# Mutating a nanobody against a Richelia phosphotransferase

The surface this nanobody covers is largely helical, with aromatic and charged side chains lying close together and several loops around its edge. It belongs to a phosphotransferase from an unclassified Richelia, and the sequence shown may be a single domain of that protein. All structures and binding outcomes here are computed predictions, so experiments could show something different.

Target sequence: MAKATTDLSPCLKPGACVSLSGQWELPQNFVRPIYDENRLNTALQALYPAVSNGLISIEHYHLLTTATQKIKKVMQSLETVQNWGLIHADLHEANYLFHNEQIRPIDFSRCGFGYYLYDIAQSIDHLIPQVRTSFFEGYQTIRNLPANYLQITEGFSIMASLEVFAFHANNPQQHQWLSDTVQYVAQKHVPKYLEDNSFLLDIY

Starting nanobody: EVKLVESGGGLVQPGGSLRLSCAASGSILIFIFIGWYRQTPGKQRDLVADISRGDSTDYGDSVKGRFTISRDNTKNTVYLQMNSLKPEDTAVYYCYGVKPGYEFYWGQGTQVTVSS

In silico complex, binder last:
Amino acid sequence: MAKATTDLSPCLKPGACVSLSGQWELPQNFVRPIYDENRLNTALQALYPAVSNGLISIEHYHLLTTATQKIKKVMQSLETVQNWGLIHADLHEANYLFHNEQIRPIDFSRCGFGYYLYDIAQSIDHLIPQVRTSFFEGYQTIRNLPANYLQITEGFSIMASLEVFAFHANNPQQHQWLSDTVQYVAQKHVPKYLEDNSFLLDIY
Amino acid sequence: EVKLVESGGGLVQPGGSLRLSCAASGSILIFIFIGWYRQTPGKQRDLVADISRGDSTDYGDSVKGRFTISRDNTKNTVYLQMNSLKPEDTAVYYCYGVKPGYEFYWGQGTQVTVSS
């Protein structure tokens, strides 16, 4: 039972998930996405047709735009040697297999280069705030975090959301979810992010 | 699966009051936020009010000071007290709840009409 509990720890210790994604070797001549400023801009631009179609308000789009500008400044402040590398870029609970009490990431179709905290942002998306705190505590047993790791992770959470929005922007089956979720992120996450108030750990 | 059911809508004169109720079929504490959106035909849903699991409240600008959200966790019910109603408040009012990971729950809606 204690070993079974520790085998579930990778979901509560983000460093283990990030380490797993950072350990595999790319095939030669392999071209992968780069999860950088340009990709963030591309995701934001890809969402604009939903504004033109009336699915997303222009006010919410402007809030997302302002958030991306802050995220880009944070990226520019990060030292790449300690914060950048090969990432999974799609670490959510549906992309884990649980077998013999071990958790294994699957579906590396989106893997590429980016910030390690981007993978963490995706891994904790479904967790409640108290469990997110434990996730960061577990990660720190494996890898040091920058002093402002929460602010960085919150920005990358918004970036990950933009990537999902862009992916679904032309899918009519997802338009209601997209409308609801863009509105929620723009109204509940972006203002807190811009004010340096936590939304990942704040349930008040 | 938790279901949300609204009640208390209806026709009211300008300046009047209504109290909406949203009854949940299970614990409302599973939600990060629970509250109310409203929608007029052809427009997106707008936030009216919500309350966090920790009792922090948020209000849309057009209703602040006139509407009050509250909850009773033992009854798994959220209330919207609407005072000083205006014709502009005419809409379908939806109860909503959201869990982590953007899992949204919506009620069926209740019509509120403010008309002379």
């Amino acid at each position: 039972m204690a070993k079974a509990t520790t085998d579930l720890s990778p979901c509560l210790k983000p460093g283990a998930c990030v380490s797993l994604s950072g350990q595999w070797e790319l095939p030669q001549n392999f071209v992968r996405p780069i999860y950088d400023e340009n990709r963030l801009n591309t995701a934001l631009q890809a969402l604009y047709p939903a504004v033109s179609n009336g699915l997303i308000s222009i006010e919410h789009y402007h809030l997302l735009t302002t958030a991306t500008q802050k995220i880009k400044k944070v990226m520019q402040s990060l030292e790449t040697v300690q914060n950048w590398g090969l990432i999974h870029a799609d670490l959510h609970e549906a992309n884990y297999l649980f077998h013999n009490e071990q958790i294994r990431p699957i579906d590396f179709s989106r893997c590429g280069f980016g910030y390690y905290l981007y993978d963490i942002a995706q891994s904790i998306d479904h967790l409640i705030p108290q469990v997110r705190t434990s996730f960061f505590e577990g990660y720190q047993t494996i890898r040091n975090l920058p002093a402002n790791y929460l602010q960085i992770t919150e920005g990358f959470s918004i970036m990950a959301s933009l990537e999902v929005f862009a992916f679904h922007a032309n899918n009519p089956q997802q338009h209601q979810w997209l409308s609801d979720t863009v509105q929620y992120v723009a109204q509940k996450h972006v203002p807190k992010y811009l004010e340096d108030n936590s939304f990942l750990l704040d349930i008040y | 699966e938790v279901k949300l059911v609204e009640s208390g809508g209806g026709l009211v004169q300008p300046g009047g009051s209504l109290r909406l109720s949203c009854a949940a079929s299970g614990s409302i504490l599973i939600f990060i936020f629970i509250g109310w959106y409203r929608q007029t035909p052809g427009k997106q849903r707008d936030l009216v009010a919500d309350i966090s699991r920790g009792d922090s409240t948020d209000y849309g600008d057009s209703v602040k000071g006139r509407f009050t959200i509250s909850r009773d966790n033992t009854k798994n019910t959220v209330y919207l007290q609407m005072n000083s109603l205006k014709p502009e408040d005419t809409a379908v009012y939806y109860c909503y709840g959201v869990k982590p990971g953007y899992e949204f729950y919506w009620g069926q809606g209740t019509q509120v009409t403010v008309s002379s």

Residues are numbered sequentially along each chain, without an antibody numbering scheme.

In the starting model, the binder's third hypervariable loop, CDR3, lays Val98, Tyr102 and Phe104 against target Tyr184, while its Pro100 rests on target His126, Leu127 and Ile128. Phe33 of CDR1 also meets Tyr184, and Asp50 and Asp58 of CDR2 form salt bridges with target Lys188. Framework residues add further contacts. Every mutation is in the binder, and each variant is compared with its parent, the best design up to that point.

## Lys99→Arg/Glu103→Lys

Lys99→Arg/Glu103→Lys, both in CDR3, is a predicted improvement on the parent. Position 99 makes no lasting contact with the target as either lysine or arginine. Glu103 has no stable partner either, but Lys103 forms a salt bridge with target Glu93. Elsewhere, binder Gly54 gains a backbone hydrogen bond with target Tyr204.

Replacing a negative charge with a positive one near an acidic residue is a plausible source of the gain, although neither mutation is tested alone. Both are carried forward.

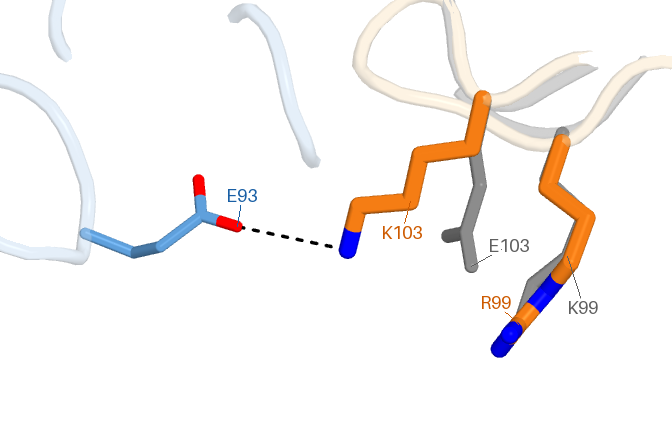
Lys99→Arg/Glu103→Lys is shown with target Glu93, with old side chains in gray, new ones in orange and target residues in blue. Here and below, any dashes link polar atoms that lie close in one sampled model; the text follows the consensus of the predictions, so the two can differ.

## Phe33→Asp

After Phe33→Asp, the binder is expected to gain affinity over the parent. The CDR1 phenylalanine lies against target Tyr184, Lys188 and Tyr204. Aspartate keeps only the contact with Tyr184, but adds a hydrogen bond to it. Binder Ser52 and Gly54 lose their hold on target Tyr204, while new hydrogen bonds join Ser52 to target Asp202 and binder Tyr102 to target His189.

A short hydrogen-bond acceptor may suit this spot better than a bulky ring, especially with a positive lysine nearby. Asp33 joins the parent.

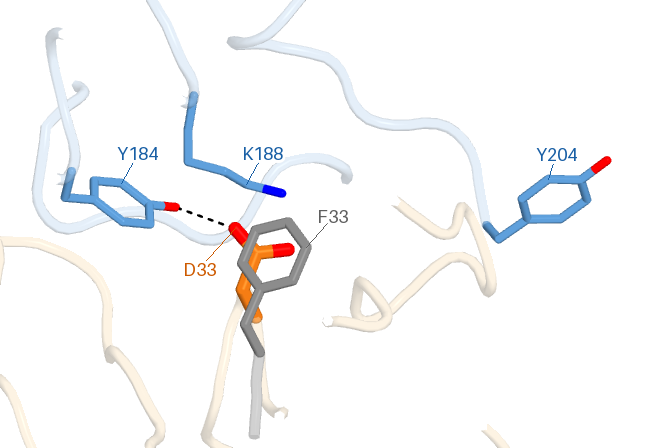
Phe33→Asp is shown with target Tyr184, Lys188 and Tyr204.

## Gly54→Pro

The Gly54→Pro variant is predicted to bind less tightly than the parent. This CDR2 glycine only grazes target Asp202 and Tyr204, and proline makes a similarly faint contact with Ile203. Binder Ser52 loses its hydrogen bond to Asp202.

Such light contacts explain little. Glycine allows backbone angles that proline cannot adopt, so the cost may lie in the shape of the loop. Gly54 stays.

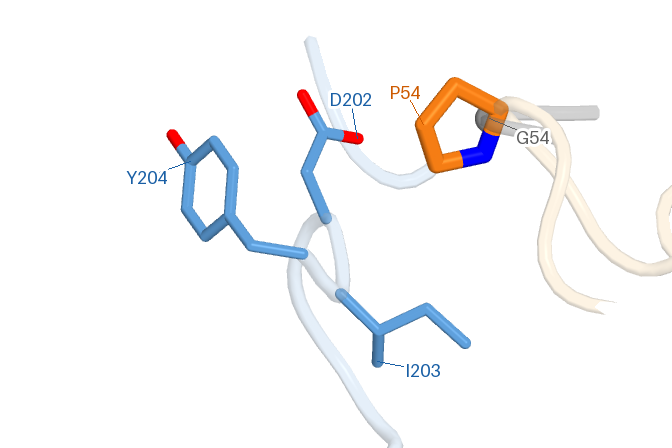
Gly54→Pro is shown with target Asp202, Ile203 and Tyr204.

## Asp33→Gln

For Asp33→Gln, the computed change in binding is a large decrease. Glutamine still leans on target Tyr184 but does not hydrogen-bond to it. In CDR2, Ser52 loses its bond to target Asp202, while Gly54 regains its backbone bond with target Tyr204.

Glutamine is polar, but it is longer than aspartate and uncharged, which suggests that polarity alone is not enough here. The parent keeps Asp33.

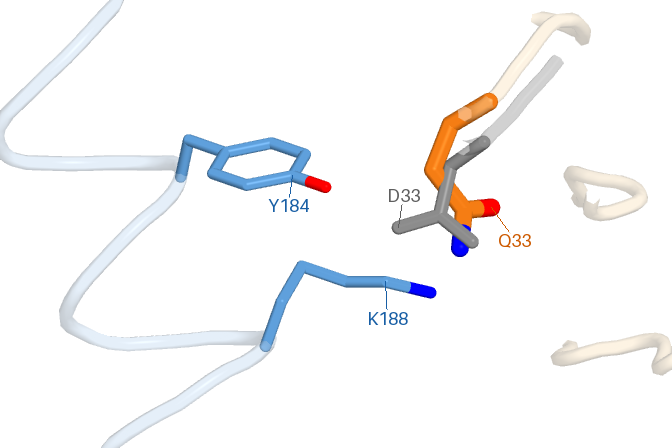
Asp33→Gln is shown with target Tyr184 and Lys188.

## Leu29→Ser/Ile32→Lys

Leu29→Ser/Ile32→Lys, in CDR1, is modelled as a step back from the parent. Neither residue at position 29 has a steady target partner. Ile32 brushes target Pro129 and Tyr184, whereas Lys32 hydrogen-bonds to Tyr184 and His189. Meanwhile, binder Pro100 loses its packing against target His126 and Leu127, and the bond from binder Ser52 to target Asp202 disappears.

The new hydrogen bonds may not repay the disturbed packing, though the effects of the two mutations cannot be separated. Neither is kept.

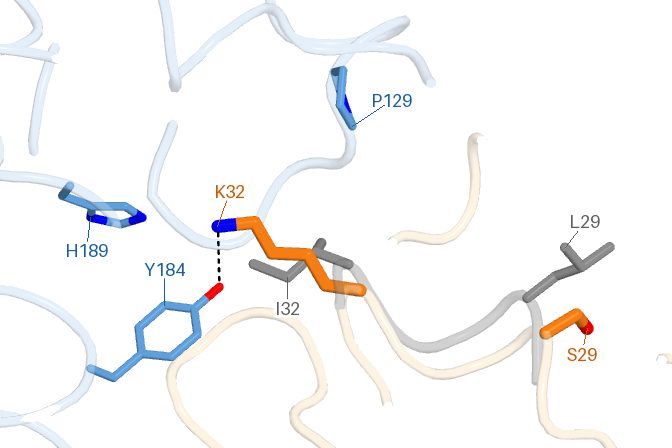
Leu29→Ser/Ile32→Lys is shown with target Pro129, Tyr184 and His189.

## Asp33→Leu

With Asp33→Leu, the binder is expected to lose affinity relative to the parent. Leucine lies against target Tyr184 and Lys188, but its side chain cannot make aspartate's hydrogen bond. The bonds from binder Ser52 to target Asp202 and from binder Tyr102 to target His189 also go.

As with the original phenylalanine, nonpolar contact appears to be worth less here than a well-placed carboxylate. The mutation is dropped.

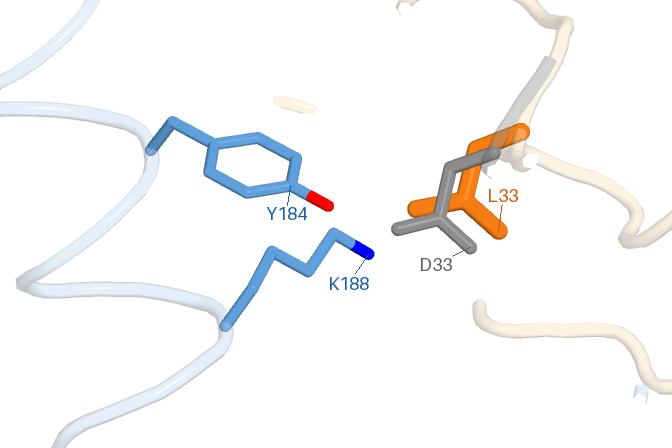
Asp33→Leu is shown with target Tyr184 and Lys188.

## Asp33→Ala

The Asp33→Ala variant is predicted to bind more weakly than the parent. Alanine scarcely reaches target Tyr184, and the hydrogen bond is gone. Binder Tyr102 also loses its bond to target Ser161 and its packing against Trp177.

Alanine removes the carboxylate without adding bulk. Its result therefore suggests that aspartate contributes something of its own, beyond being smaller than phenylalanine. Asp33 remains.

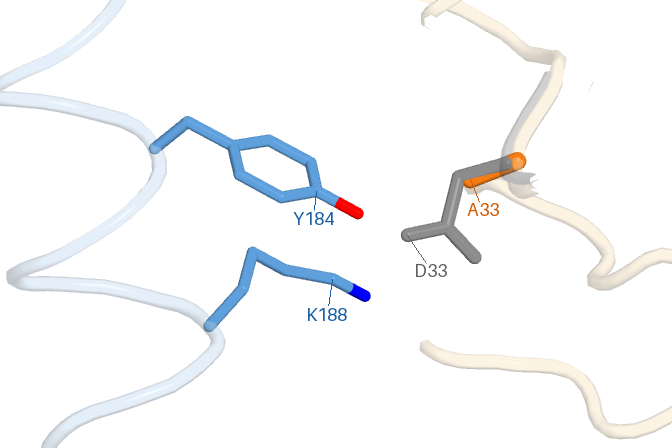
Asp33→Ala is shown with target Tyr184 and Lys188.

## Ser52→Gln

The computed effect of Ser52→Gln is a decrease in binding. The longer CDR2 side chain trades serine's hydrogen bond to target Asp202 for one to target Lys192. Binder Asp33 gains a salt bridge with target Lys188, while binder Tyr102 comes away from target Trp177.

With gains and losses mixed, the contacts do not clearly explain the result. Ser52 is retained.

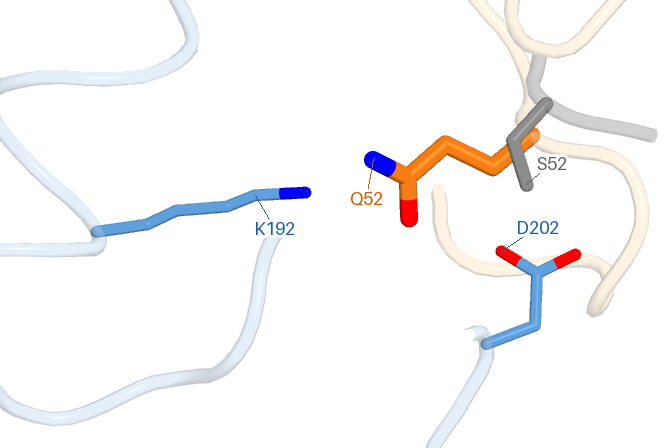
Ser52→Gln is shown with target Lys192 and Asp202.

## Pro100→Asn

Pro100→Asn is a large predicted regression from the parent. In CDR3, proline sits against target His126, Leu127 and Ile128. Asparagine hydrogen-bonds to the backbone of His126 and Leu127, but packs only against His126. Binder Lys103 loses its salt bridge with target Glu93, and binder Tyr102 its contact with target Trp177.

Proline offers both a nonpolar surface and a constrained backbone. The losses further along the loop suggest that it also helps position its neighbours. Pro100 stays.

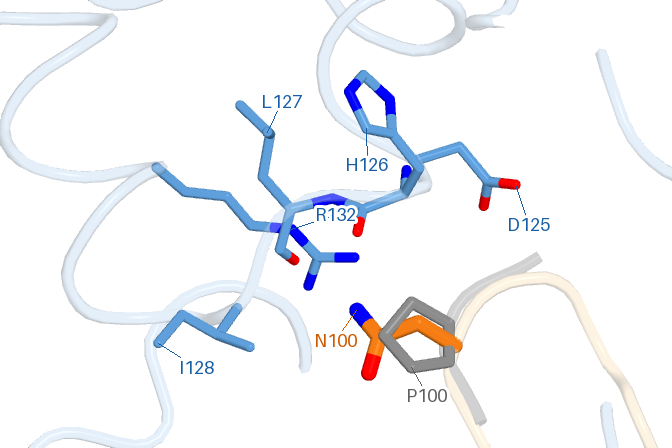
Pro100→Asn is shown with target Asp125, His126, Leu127, Ile128 and Arg132.

## Asp33→Glu/Asp50→Tyr

After Asp33→Glu/Asp50→Tyr, the binder is expected to have far lower affinity than the parent. Glu33 preserves the hydrogen bond and packing with target Tyr184 and adds a salt bridge to target Lys188. In CDR2, Tyr50 still touches that lysine but cannot replace Asp50's salt bridge, and binder Asp58 loses its bridge too. Binder Ser52 and Tyr102 let go of target Asp202 and Trp177, respectively.

Disrupting the acidic group around Lys188 is a reasonable explanation, but the extra length at position 33 could also contribute. Both mutations are discarded.

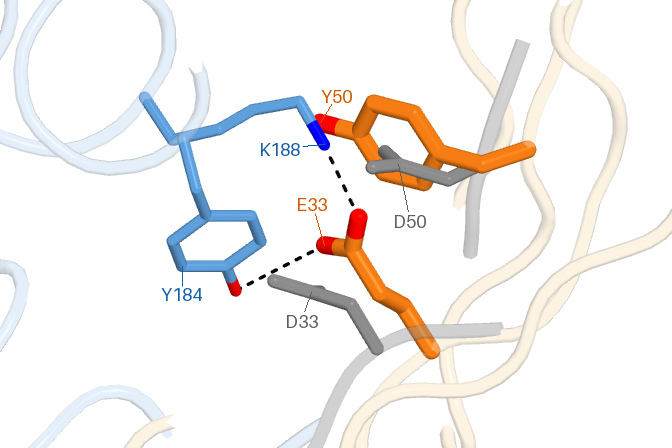
Asp33→Glu/Asp50→Tyr is shown with target Tyr184 and Lys188.

## Pro100→Ala

The Pro100→Ala variant is predicted to hold the target less tightly than the parent. Alanine keeps the contact with target His126 but no longer packs against Leu127 or Ile128. Binder Ser52 also loses its bond to target Asp202.

The penalty is milder than with asparagine, yet both replacements cover less of the same patch. This supports the idea that proline's ring fits it particularly well, and the parent is unchanged.

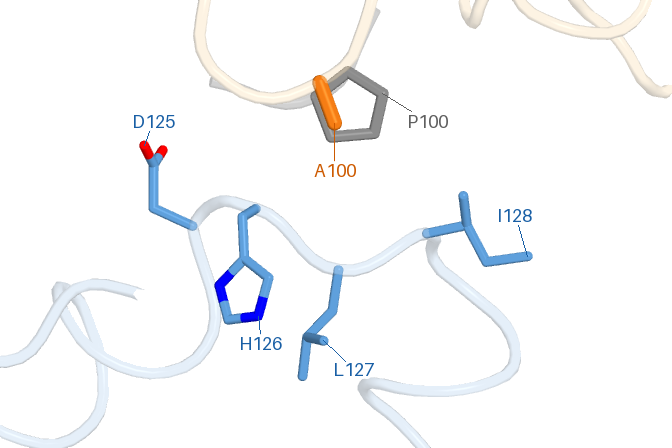
Pro100→Ala is shown with target Asp125, His126, Leu127 and Ile128.

## Val98→Leu

For Val98→Leu, modelled binding decreases. Either side chain at this CDR3 position rests against target Tyr184, and no other contact changes, so the contacts offer no explanation. Leucine is longer and branches further from the backbone, which might make it a poorer fit. Val98 is kept.

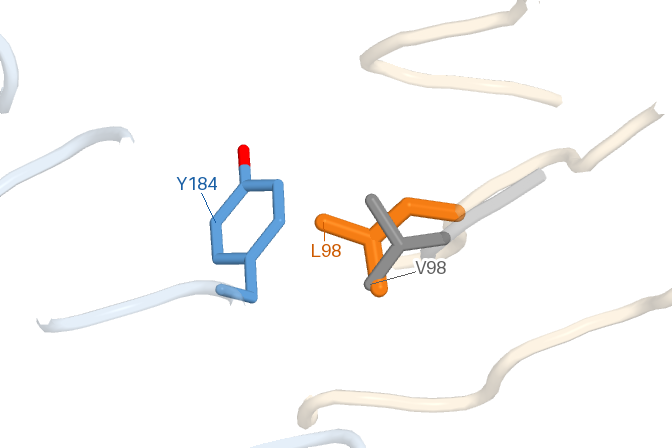
Val98→Leu is shown with target Tyr184.

## Tyr102→Glu

Tyr102→Glu is a predicted setback relative to the parent. The CDR3 tyrosine packs among target Trp177, Thr181, Tyr184, Val185 and His189. It also hydrogen-bonds to Ser161 and His189 and, through its backbone, to Trp177. Glutamate retains only the packing against Thr181 and brings its negative charge close to target Asp125. The bond from binder Ser52 to target Asp202 is lost as well.

Lost packing and charge repulsion probably both count against glutamate in this fairly nonpolar site. It is not carried forward.

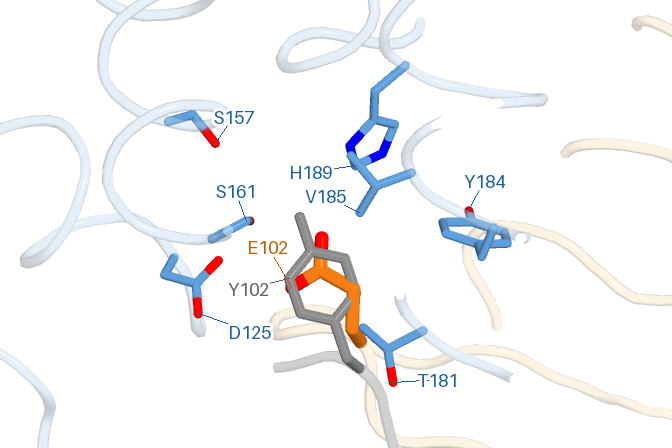
Tyr102→Glu is shown with target Asp125, Ser157, Ser161, Thr181, Tyr184, Val185 and His189.

## Gly101→Tyr

With Gly101→Tyr, the binder is expected to show lower affinity than the parent. This CDR3 glycine lightly touches target Asp125 and His126. Tyrosine spreads across target His92, Glu93, Asp125 and His126, hydrogen-bonding to His126, to the backbone of Glu93 and, through its own backbone, to Asp125. However, binder Pro100 loses contact with target Leu127, and binder Tyr102 loses both its packing and its bond with target His189.

A residue can gain contacts while the design gets worse, here perhaps because making room for the ring displaces its neighbours. Gly101 remains.

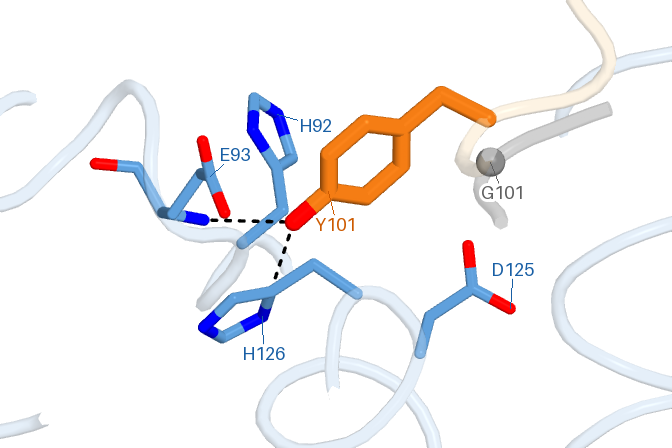
Gly101→Tyr is shown with target His92, Glu93, Asp125 and His126.

## Tyr102→Ile

The Tyr102→Ile variant is predicted to bind more tightly than the parent. Isoleucine still packs against target Thr181, Tyr184 and His189, but gives up tyrosine's hydrogen bonds and its contacts with Trp177 and Val185. In the binder framework, Gln44 gains a hydrogen bond to target Ser179 and Trp106 loses one to target Asp180.

Taken with the glutamate result, this suggests that nonpolar fit matters more at position 102 than hydrogen bonding. The bond from binder Ser52 to target Asp202 vanishes here too, so its loss alone is a weak explanation for earlier setbacks. Ile102 joins the parent.

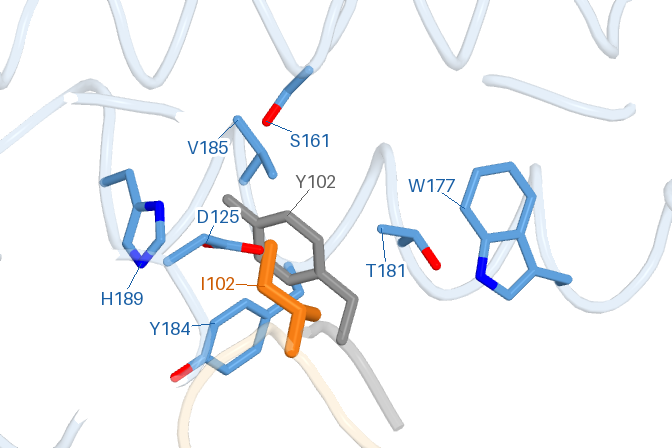
Tyr102→Ile is shown with target Asp125, Ser161, Trp177, Thr181, Tyr184, Val185 and His189.

## Asp58→Trp

For Asp58→Trp, computed binding is about the same as the parent's. The CDR2 aspartate's salt bridge with target Lys188 gives way to tryptophan packing against Gln187 and Lys188. Binder Asp33 picks up a salt bridge with that lysine. In the framework, Tyr37 packs against target Asp180 and bonds to its backbone, while Gln44 loses its bond to target Ser179.

The new interactions seem to offset the lost ones. With no clear gain, the parent keeps Asp58.

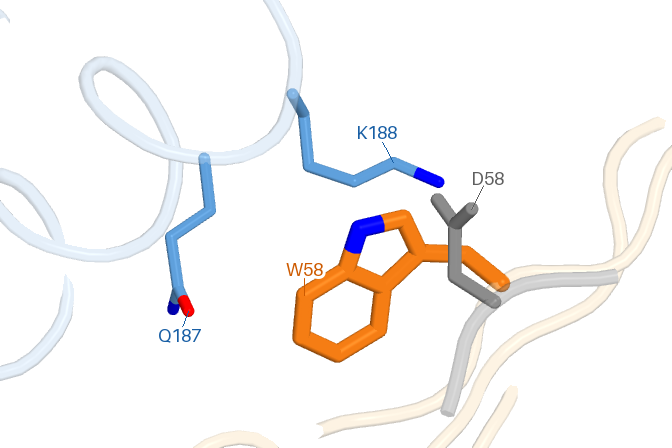
Asp58→Trp is shown with target Gln187 and Lys188.

## The resulting design

The best design overall carries Phe33→Asp/Lys99→Arg/Tyr102→Ile/Glu103→Lys. It is predicted to bind far better than the starting nanobody, and its interface is modelled with confidence.

Final nanobody: EVKLVESGGGLVQPGGSLRLSCAASGSILIFIDIGWYRQTPGKQRDLVADISRGDSTDYGDSVKGRFTISRDNTKNTVYLQMNSLKPEDTAVYYCYGVRPGIKFYWGQGTQVTVSS

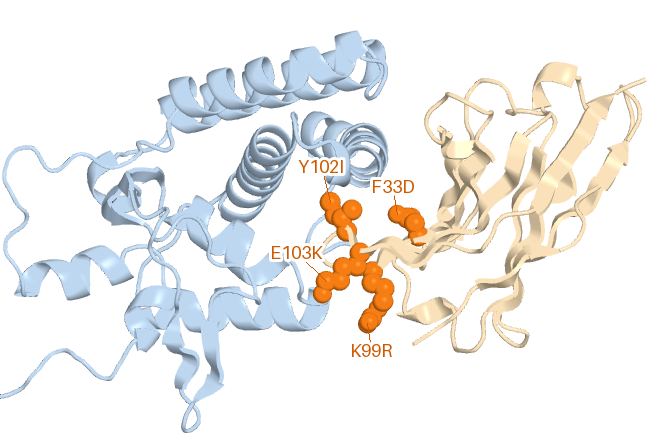
The whole final complex is shown with the target in pale blue, the binder in pale orange and the side chains that differ from the start as orange spheres.

## What this target wants from a binder

The predictions favor nonpolar packing around target Tyr184, supplied by binder Val98, Ile102 and Phe104, with a short carboxylate at position 33 hydrogen-bonding to the same tyrosine. They also favor proline at binder position 100, against target His126, Leu127 and Ile128, followed by a glycine whose backbone bonds to target Asp125.

Around this core, the favored design matches charges. Binder Lys103 pairs with target Glu93, framework Arg45 with target Asp180, and binder Asp50 and Asp58 with target Lys188. Position 58 also accepts tryptophan, while the evidence for positions 50 and 103 comes only from paired mutations.

The predictions argue against a neutral side chain at binder position 33, a negative charge at 102, added bulk at 52, 98 or 101, proline at 54, and replacing Pro100. Extra hydrogen bonds do not appear to help when they come at the expense of the surrounding CDR3 contacts.